Nanobody variants against a thioesterase domain-containing protein

A glutamate on a strand of the target, a thioesterase domain-containing protein, is held by hydrogen bonds from the starting nanobody's CDR2 loop. CDR3 lies across a helical patch of leucines and charged residues. All structures and binding outcomes here are computed predictions, and none is measured.

Target sequence: MNQSTLIADPARSMLAADRSLEGLGIQVLRASEGRATAVLTVTPEMANGHGIAHGGLVFALADTAFAMAANTFGTGIATAEASISYISPARIAEELVASAEVTFHEGRRMIVDVRVRAGERTVAIYRGTGRALRAAD

Starting binder: EVQLVESGGGLVQPGGSLTLSCAASGFTFSKNVMAWYRQAPGKKRELVAGIVPLRTTWYMDSVKGRFTISRDNAKNSVYLQMNSLRAEDTAVYYCATPLFIGGIPQDVWGQGTLVTVSS

Backbone model:
Amino acid sequence: MNQSTLIADPARSMLAADRSLEGLGIQVLRASEGRATAVLTVTPEMANGHGIAHGGLVFALADTAFAMAANTFGTGIATAEASISYISPARIAEELVASAEVTFHEGRRMIVDVRVRAGERTVAIYRGTGRALRAAD
Amino acid sequence: EVQLVESGGGLVQPGGSLTLSCAASGFTFSKNVMAWYRQAPGKKRELVAGIVPLRTTWYMDSVKGRFTISRDNAKNSVYLQMNSLRAEDTAVYYCATPLFIGGIPQDVWGQGTLVTVSS
């Protein structure tokens, strides 16, 4: 069977080269037109002693969605700044969905907002600033 | 070999209902996200709905409340129940999964099933 990819070409190229996502357990559902959706299921190996996923893994999920959304406009977008607010804990067996949207894009700068949810519950809110890399950088 | 086979497309009147099915094989179905995409003539393919391995679902805004995605892990199948259909829902609908092949993400798609909503 012949298969084709539907993630926008710049984002698809970046995604296809990313060997970290399998180990992190992150799957990307879409990345087009300044939007991205990525998911992660919390396993026991991701949790601290309270059964709560390490915040760094929630950040990694949000950051993946950010990068995918930003790169829908072109490859070579680097993270300049990122912040995350942890709203509620992510627990073992919860399924996290990160939804990213580019909310500002002028010149070489982008701002992307990401919301991470477990069902209807907000787990985290993330904002990242991306910048297009120069060839000499 | 990974295979996704859609069925259930057809002609339906506005306000009608239709159920799409997708039979999957060649990978561990119960551990992977499944999704429905659609592509209308002259438009880009868009994510309609997704379902995470256990139960969590995601929907695009225009179909929320009208479409329901579900899965049956025992049958390796994913479904899209489409209610209150509108002319703008006319498209080829694709079942898809974002797998890891050779350590990298690679989307796998079905052949698509046509849904036509017209009077």

Numbering is sequential along each chain and follows no antibody scheme. Every swap is made in the binder, on the best design so far, called the baseline.

Trial 1 swaps G to P at position 102 and P to G at position 105. Their backbones hydrogen-bond to the target's R19 and R12 respectively, and P105 rests on its L15 and L21. For binding to the target, the pair is predicted to be strongly detrimental. No reliable complex emerges, perhaps because relocating a rigid proline distorts CDR3.

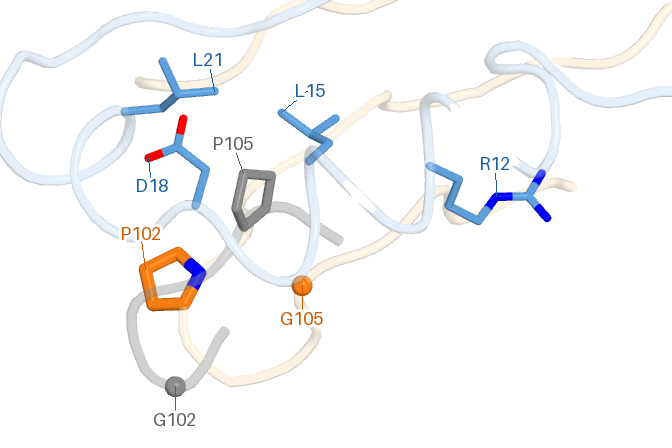
G to P at position 102 and P to G at position 105, with old side chains gray, new ones orange, and target R12, L15, D18 and L21 blue. The close-ups each come from a single predicted structure, whose polar contacts are dashed; the text goes by what most predictions agree on, which may be fewer bonds.

Trial 2 swaps P to H at position 53 and Q to N at position 106. P53 grazes the target's T41 and E95, while Q106 has no lasting contact. The prediction marks this as probably a worse binder. Its placement is uncertain, so contacts cannot explain the loss.

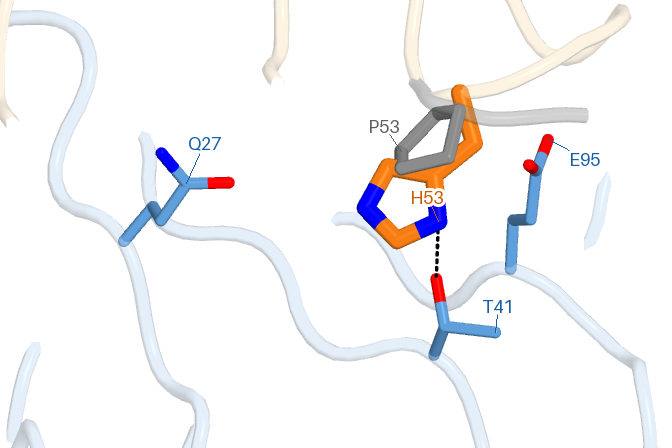
P to H at position 53, with target Q27, T41 and E95.

Trial 3 swaps V to I at position 52 and L to K at position 54. V52 touches the target's V39 and E95, and L54 meets E95 through packing and a backbone hydrogen bond. Once both are introduced, predicted binding becomes much weaker. The binder finds no dependable placement, leaving the cause unclear.

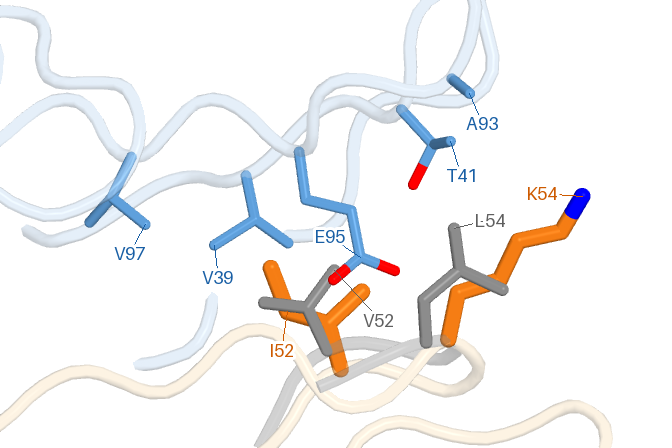
V to I at position 52 and L to K at position 54, with target V39, A93 and E95.

Trial 4 swaps V to L at position 33 and G to S at position 103. V33, in CDR1, sits against the target's Q27, L29 and V39, while G103 brushes its D18, R19 and E22. The predicted effect on binding is strongly detrimental. No convincing complex forms. Leucine may crowd the strands, or CDR3 may need glycine's flexibility.

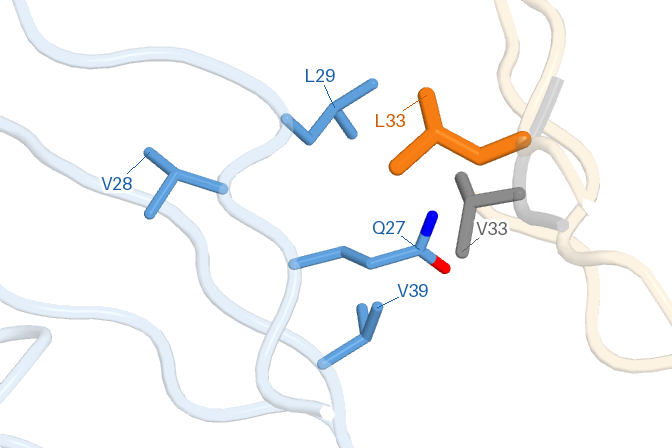
V to L at position 33, with target Q27, L29 and V39.

Trial 5 swaps P to Q at position 105, where proline contacts the target's R12, L15 and L21. The model rates this as probably a better binder, and it becomes the baseline. Q105 touches the target's L15 and V28 and hydrogen-bonds to the V28 backbone, while CDR1 loses its bonds to target Q27. A flexible residue reaching the strand may seat the loop better than proline does.

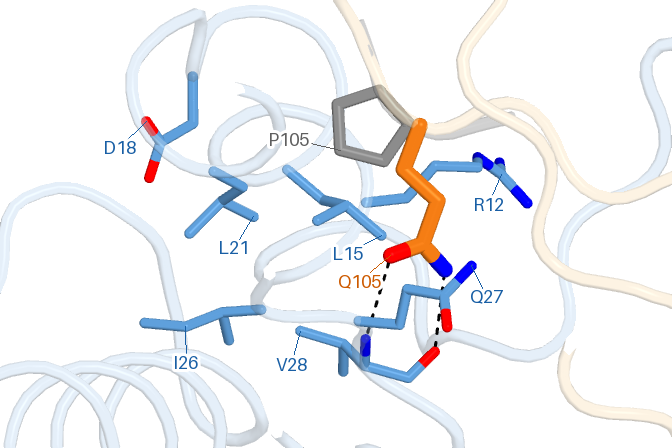
P to Q at position 105, with target R12, L15, L21 and V28.

Trial 6 swaps R to G at position 55 and W to V at position 58. The R55 backbone bonds to the target's E95, and W58 now lies on its T37 and V97. With both introduced, predicted binding becomes much tighter, and both join the baseline. G55 keeps the backbone bond, and V58 still touches V97. Glycine may ease the CDR2 turn, or valine may fit the strand surface better than bulky tryptophan.

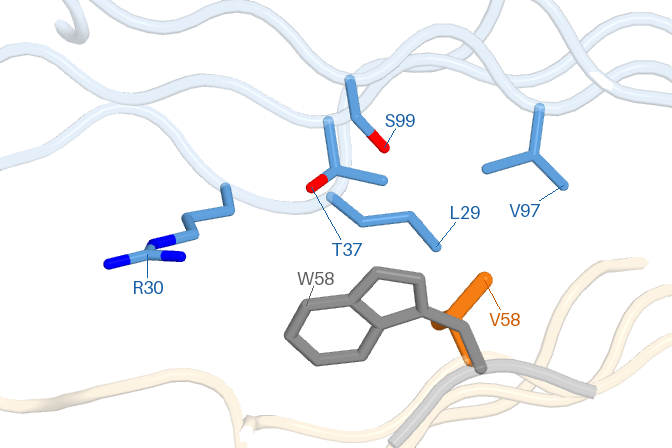
W to V at position 58, with target R30, T37 and V97.

Trial 7 swaps V to D at position 58 and Q to Y at position 105. V58 touches the target's V97, and Q105 its L15 and V28. For binding, the pair is computed to be detrimental. D58 gains a salt bridge to target R30 and a hydrogen bond to T37, and Y105 keeps the V28 bond. However, the binder shifts and loses bonds to target L29 and E95, which may outweigh those gains.

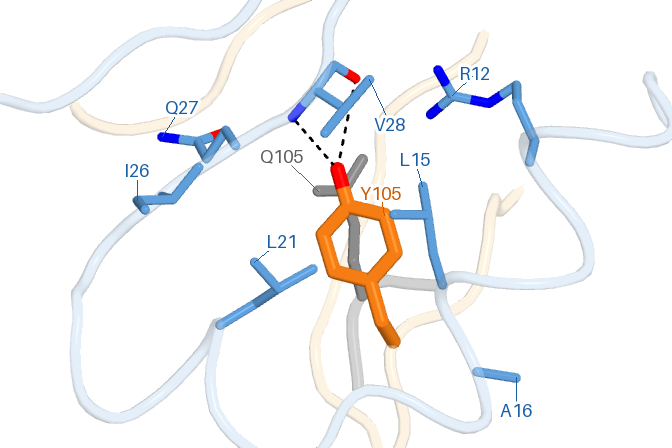
Q to Y at position 105, with target L15, L21 and V28.

Trial 8 swaps V to L at position 52, against target V39 and E95, and Q to N at position 105, against target L15 and V28. The prediction reads as probably a neutral change, and the baseline stays. L52 keeps the same partners, while the shorter N105 loses V28. The binder's N32 regains its bond to target Q27, which may compensate.

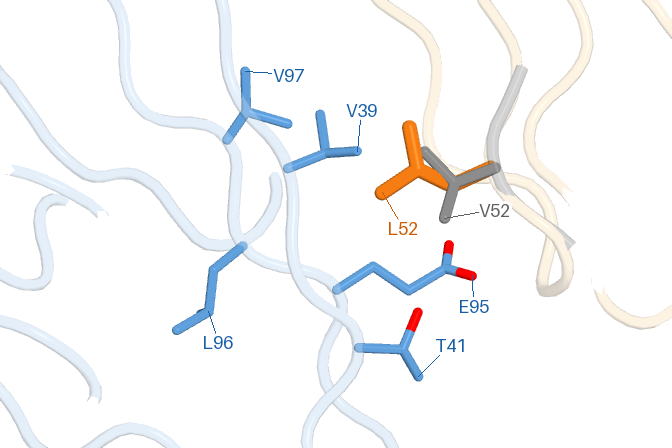
V to L at position 52, with target V39 and E95.

Trial 9 swaps L to R at position 54 and D to F at position 107. In this baseline, L54 touches the target's A93 and E95, and D107 has no stable partner. Once both are introduced, predicted binding is neither tighter nor weaker, and neither is kept. R54 holds E95 but loses A93, while F107 reaches target L29, so gains and losses may cancel.

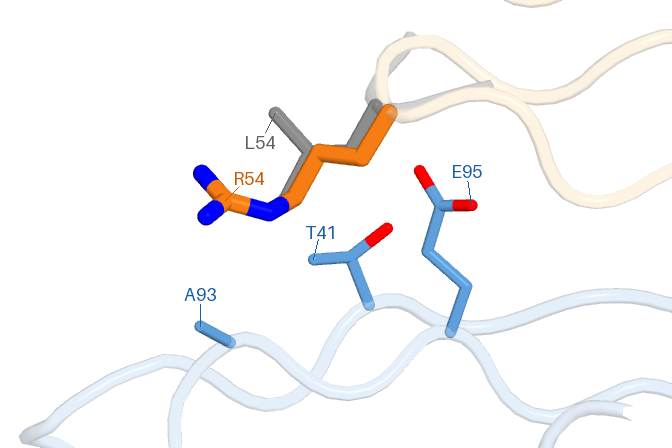
L to R at position 54, with target T41, A93 and E95.

Trial 10 swaps T to R at position 57 and F to N at position 100. T57 makes no persistent contact, whereas F100 covers the target's L21, E22 and Q27. For binding, the pair is expected to be detrimental. R57 finds no partner either, and N100 retains only E22. Losing the ring's broad nonpolar surface is a plausible cause, though that swap is not tested alone.

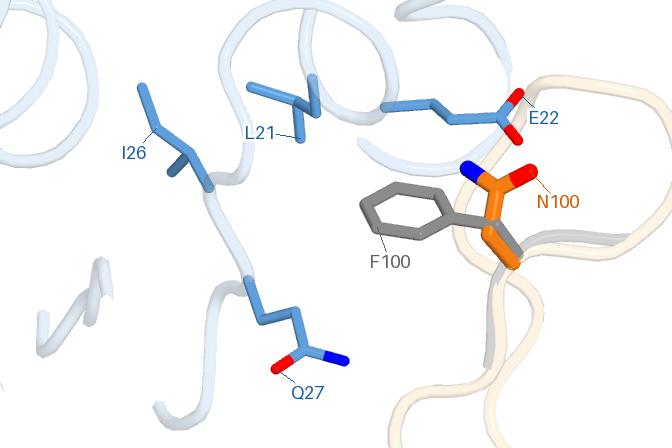
F to N at position 100, with target L21, E22 and Q27.

Trial 11 swaps V to L at position 52, beside target V39 and E95, and L to Y at position 54, beside target A93 and E95. The model marks this as probably a better binder, and both swaps enter the baseline. The old contacts survive, and Y54 adds target T41. Together, the larger side chains may fill the space around the glutamate more completely.

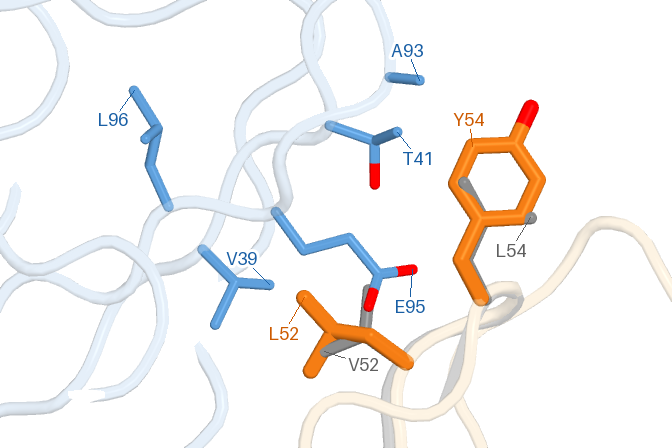
V to L at position 52 and L to Y at position 54, with target V39, T41, A93 and E95.

Trial 12 swaps G to Y at position 55, whose backbone bonds to target E95. With tyrosine in place, predicted binding is neither tighter nor weaker, so glycine stays. The bond persists and the ring adds no contact, suggesting that this position works through its main chain.

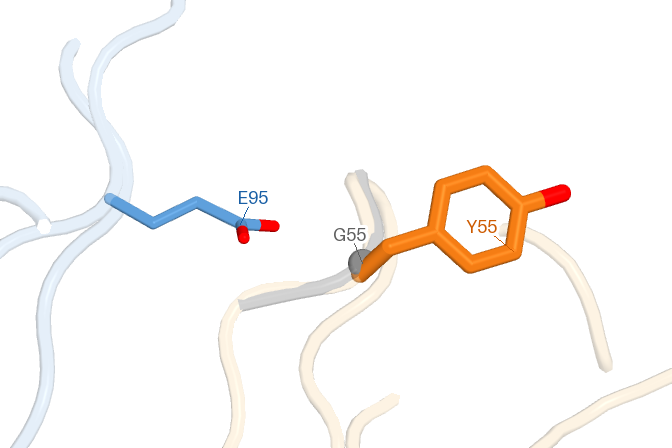
G to Y at position 55, with target E95.

Trial 13 swaps F to N at position 100 and Q to T at position 105. F100 lies on the target's L21, E22 and Q27, and Q105 meets its L15 and V28 backbone. For binding, the pair is predicted to be strongly detrimental. N100 only skims the surface, T105 touches target L15 and A16, and the shifted binder loses its contacts with target R19. Weakening both anchors may unseat CDR3.

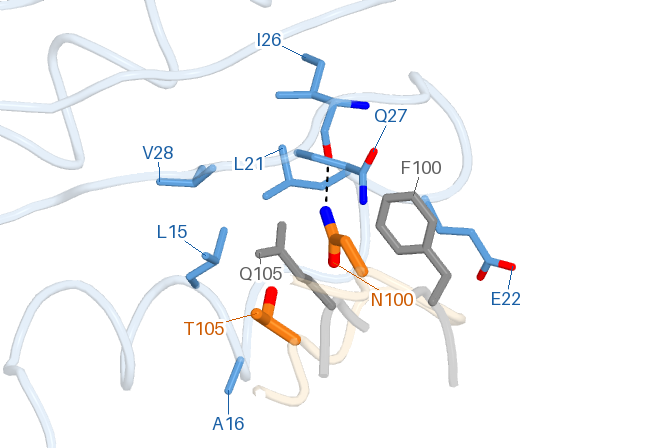
F to N at position 100 and Q to T at position 105, with target L15, A16, L21 and E22.

Trial 14 swaps F to N at position 100 and Q to W at position 105, starting from those same contacts. The prediction is probably a far worse binder. In a shifted complex, N100 hydrogen-bonds to target Q27, W105 makes no lasting contact, and the binder's G102 loses target R19. Tryptophan may be too bulky to sit where glutamine does.

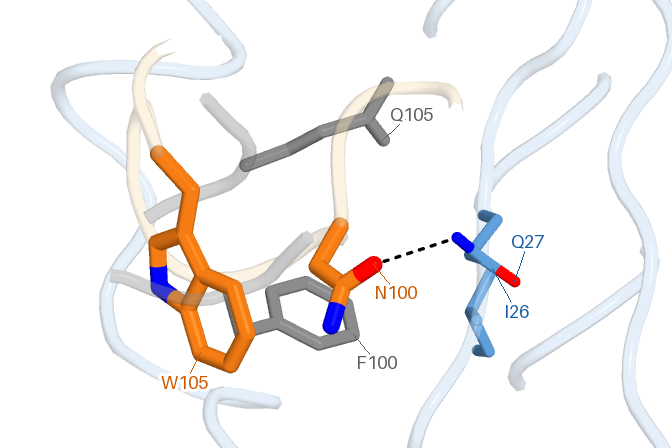
F to N at position 100 and Q to W at position 105, with target I26 and Q27 and the old binder overlaid on the new pose.

Trial 15 swaps L to Y at position 52, where leucine rests on target V39 and E95. Once tyrosine is introduced, predicted binding becomes much weaker. Y52 adds packing and hydrogen bonds to the backbone at target L40 and L96, but the binder's Y54 loses target T41 and A93. The large ring seems to gain its contacts by displacing its neighbor.

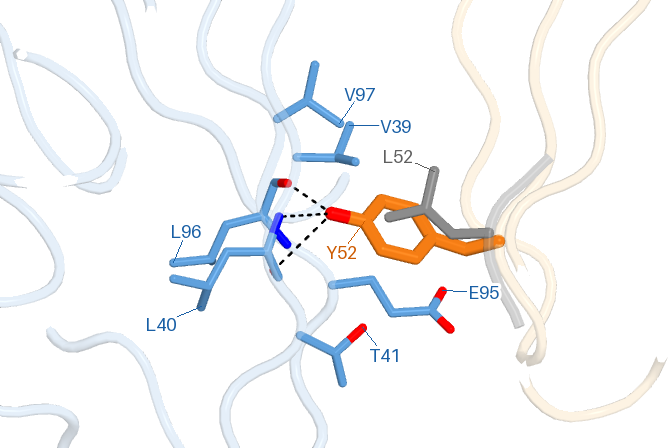
L to Y at position 52, with target V39, L40, E95 and L96.

Trial 16 swaps T to V at position 56 and P to G at position 98. T56 bonds to target E95 through both backbone and hydroxyl, while P98 touches target Q27 and makes a backbone bond to it. The computed effect on binding is detrimental. V56 lacks the hydroxyl bond, and G98 hardly reaches Q27. Either loss could be responsible.

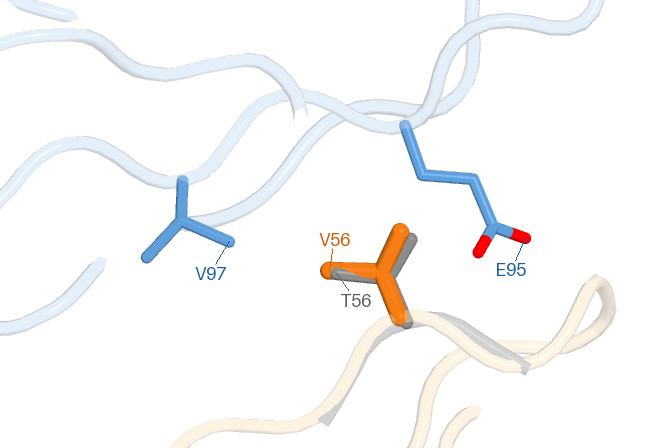
T to V at position 56, with target E95 and V97.

Trial 17 swaps L to Y at position 52, against target V39 and E95, and F to Y at position 100, against target L21, E22 and Q27. The model rates this as probably a far worse binder. Y100 keeps its packing and bonds to the backbone of target I26, but the binder shifts, its Y54 again loses contacts, and its G55 releases E95. Y52 is the likely cause, since it does similar harm alone.

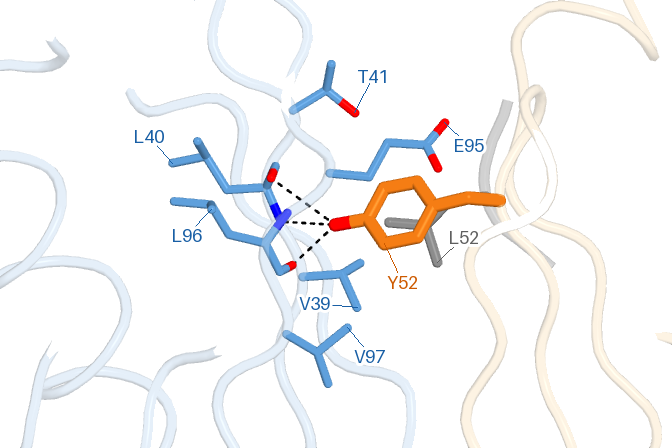
L to Y at position 52, with target V39, L40, T41 and E95.

The best design overall comes from trial 11. It carries L52, Y54, G55, V58 and Q105, and is predicted to bind far better than the start, with a confidently modelled interface.

Final binder: EVQLVESGGGLVQPGGSLTLSCAASGFTFSKNVMAWYRQAPGKKRELVAGILPYGTTVYMDSVKGRFTISRDNAKNSVYLQMNSLRAEDTAVYYCATPLFIGGIQQDVWGQGTLVTVSS

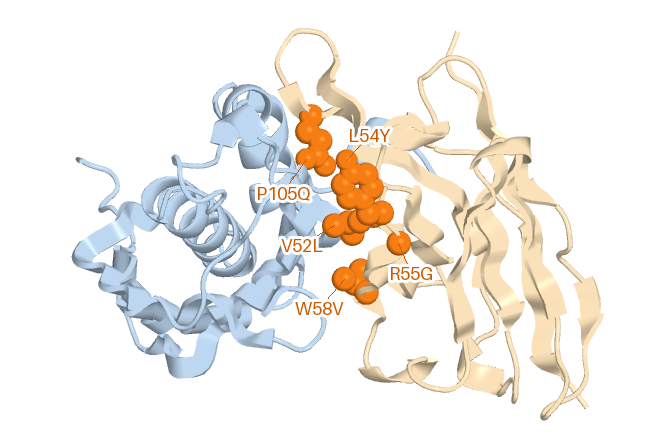
The whole final complex, with the target pale blue, the binder pale orange, and side chains that differ from the start as orange spheres.

The predictions favor a CDR2 that holds the target's E95 with backbone bonds from binder positions 54 to 56 and a threonine hydroxyl at 56. Around these, they favor a medium aliphatic side chain at 52, tyrosine at 54 over target T41 and A93, and a small hydrophobic residue at 58 on target V97. Position 55 accepts glycine or tyrosine. In CDR3, they favor proline at 98 against target Q27, an aromatic ring at 100 over target L21, and glutamine at 105 reaching target L15 and V28. Many of these preferences rest on paired swaps and remain tentative.

The clearest thing to avoid is tyrosine at binder position 52, despite its extra contacts. Variants with asparagine at 100, aspartate at 58, or altered glycines in CDR3 also fare worse in the predictions, though each carries a second swap.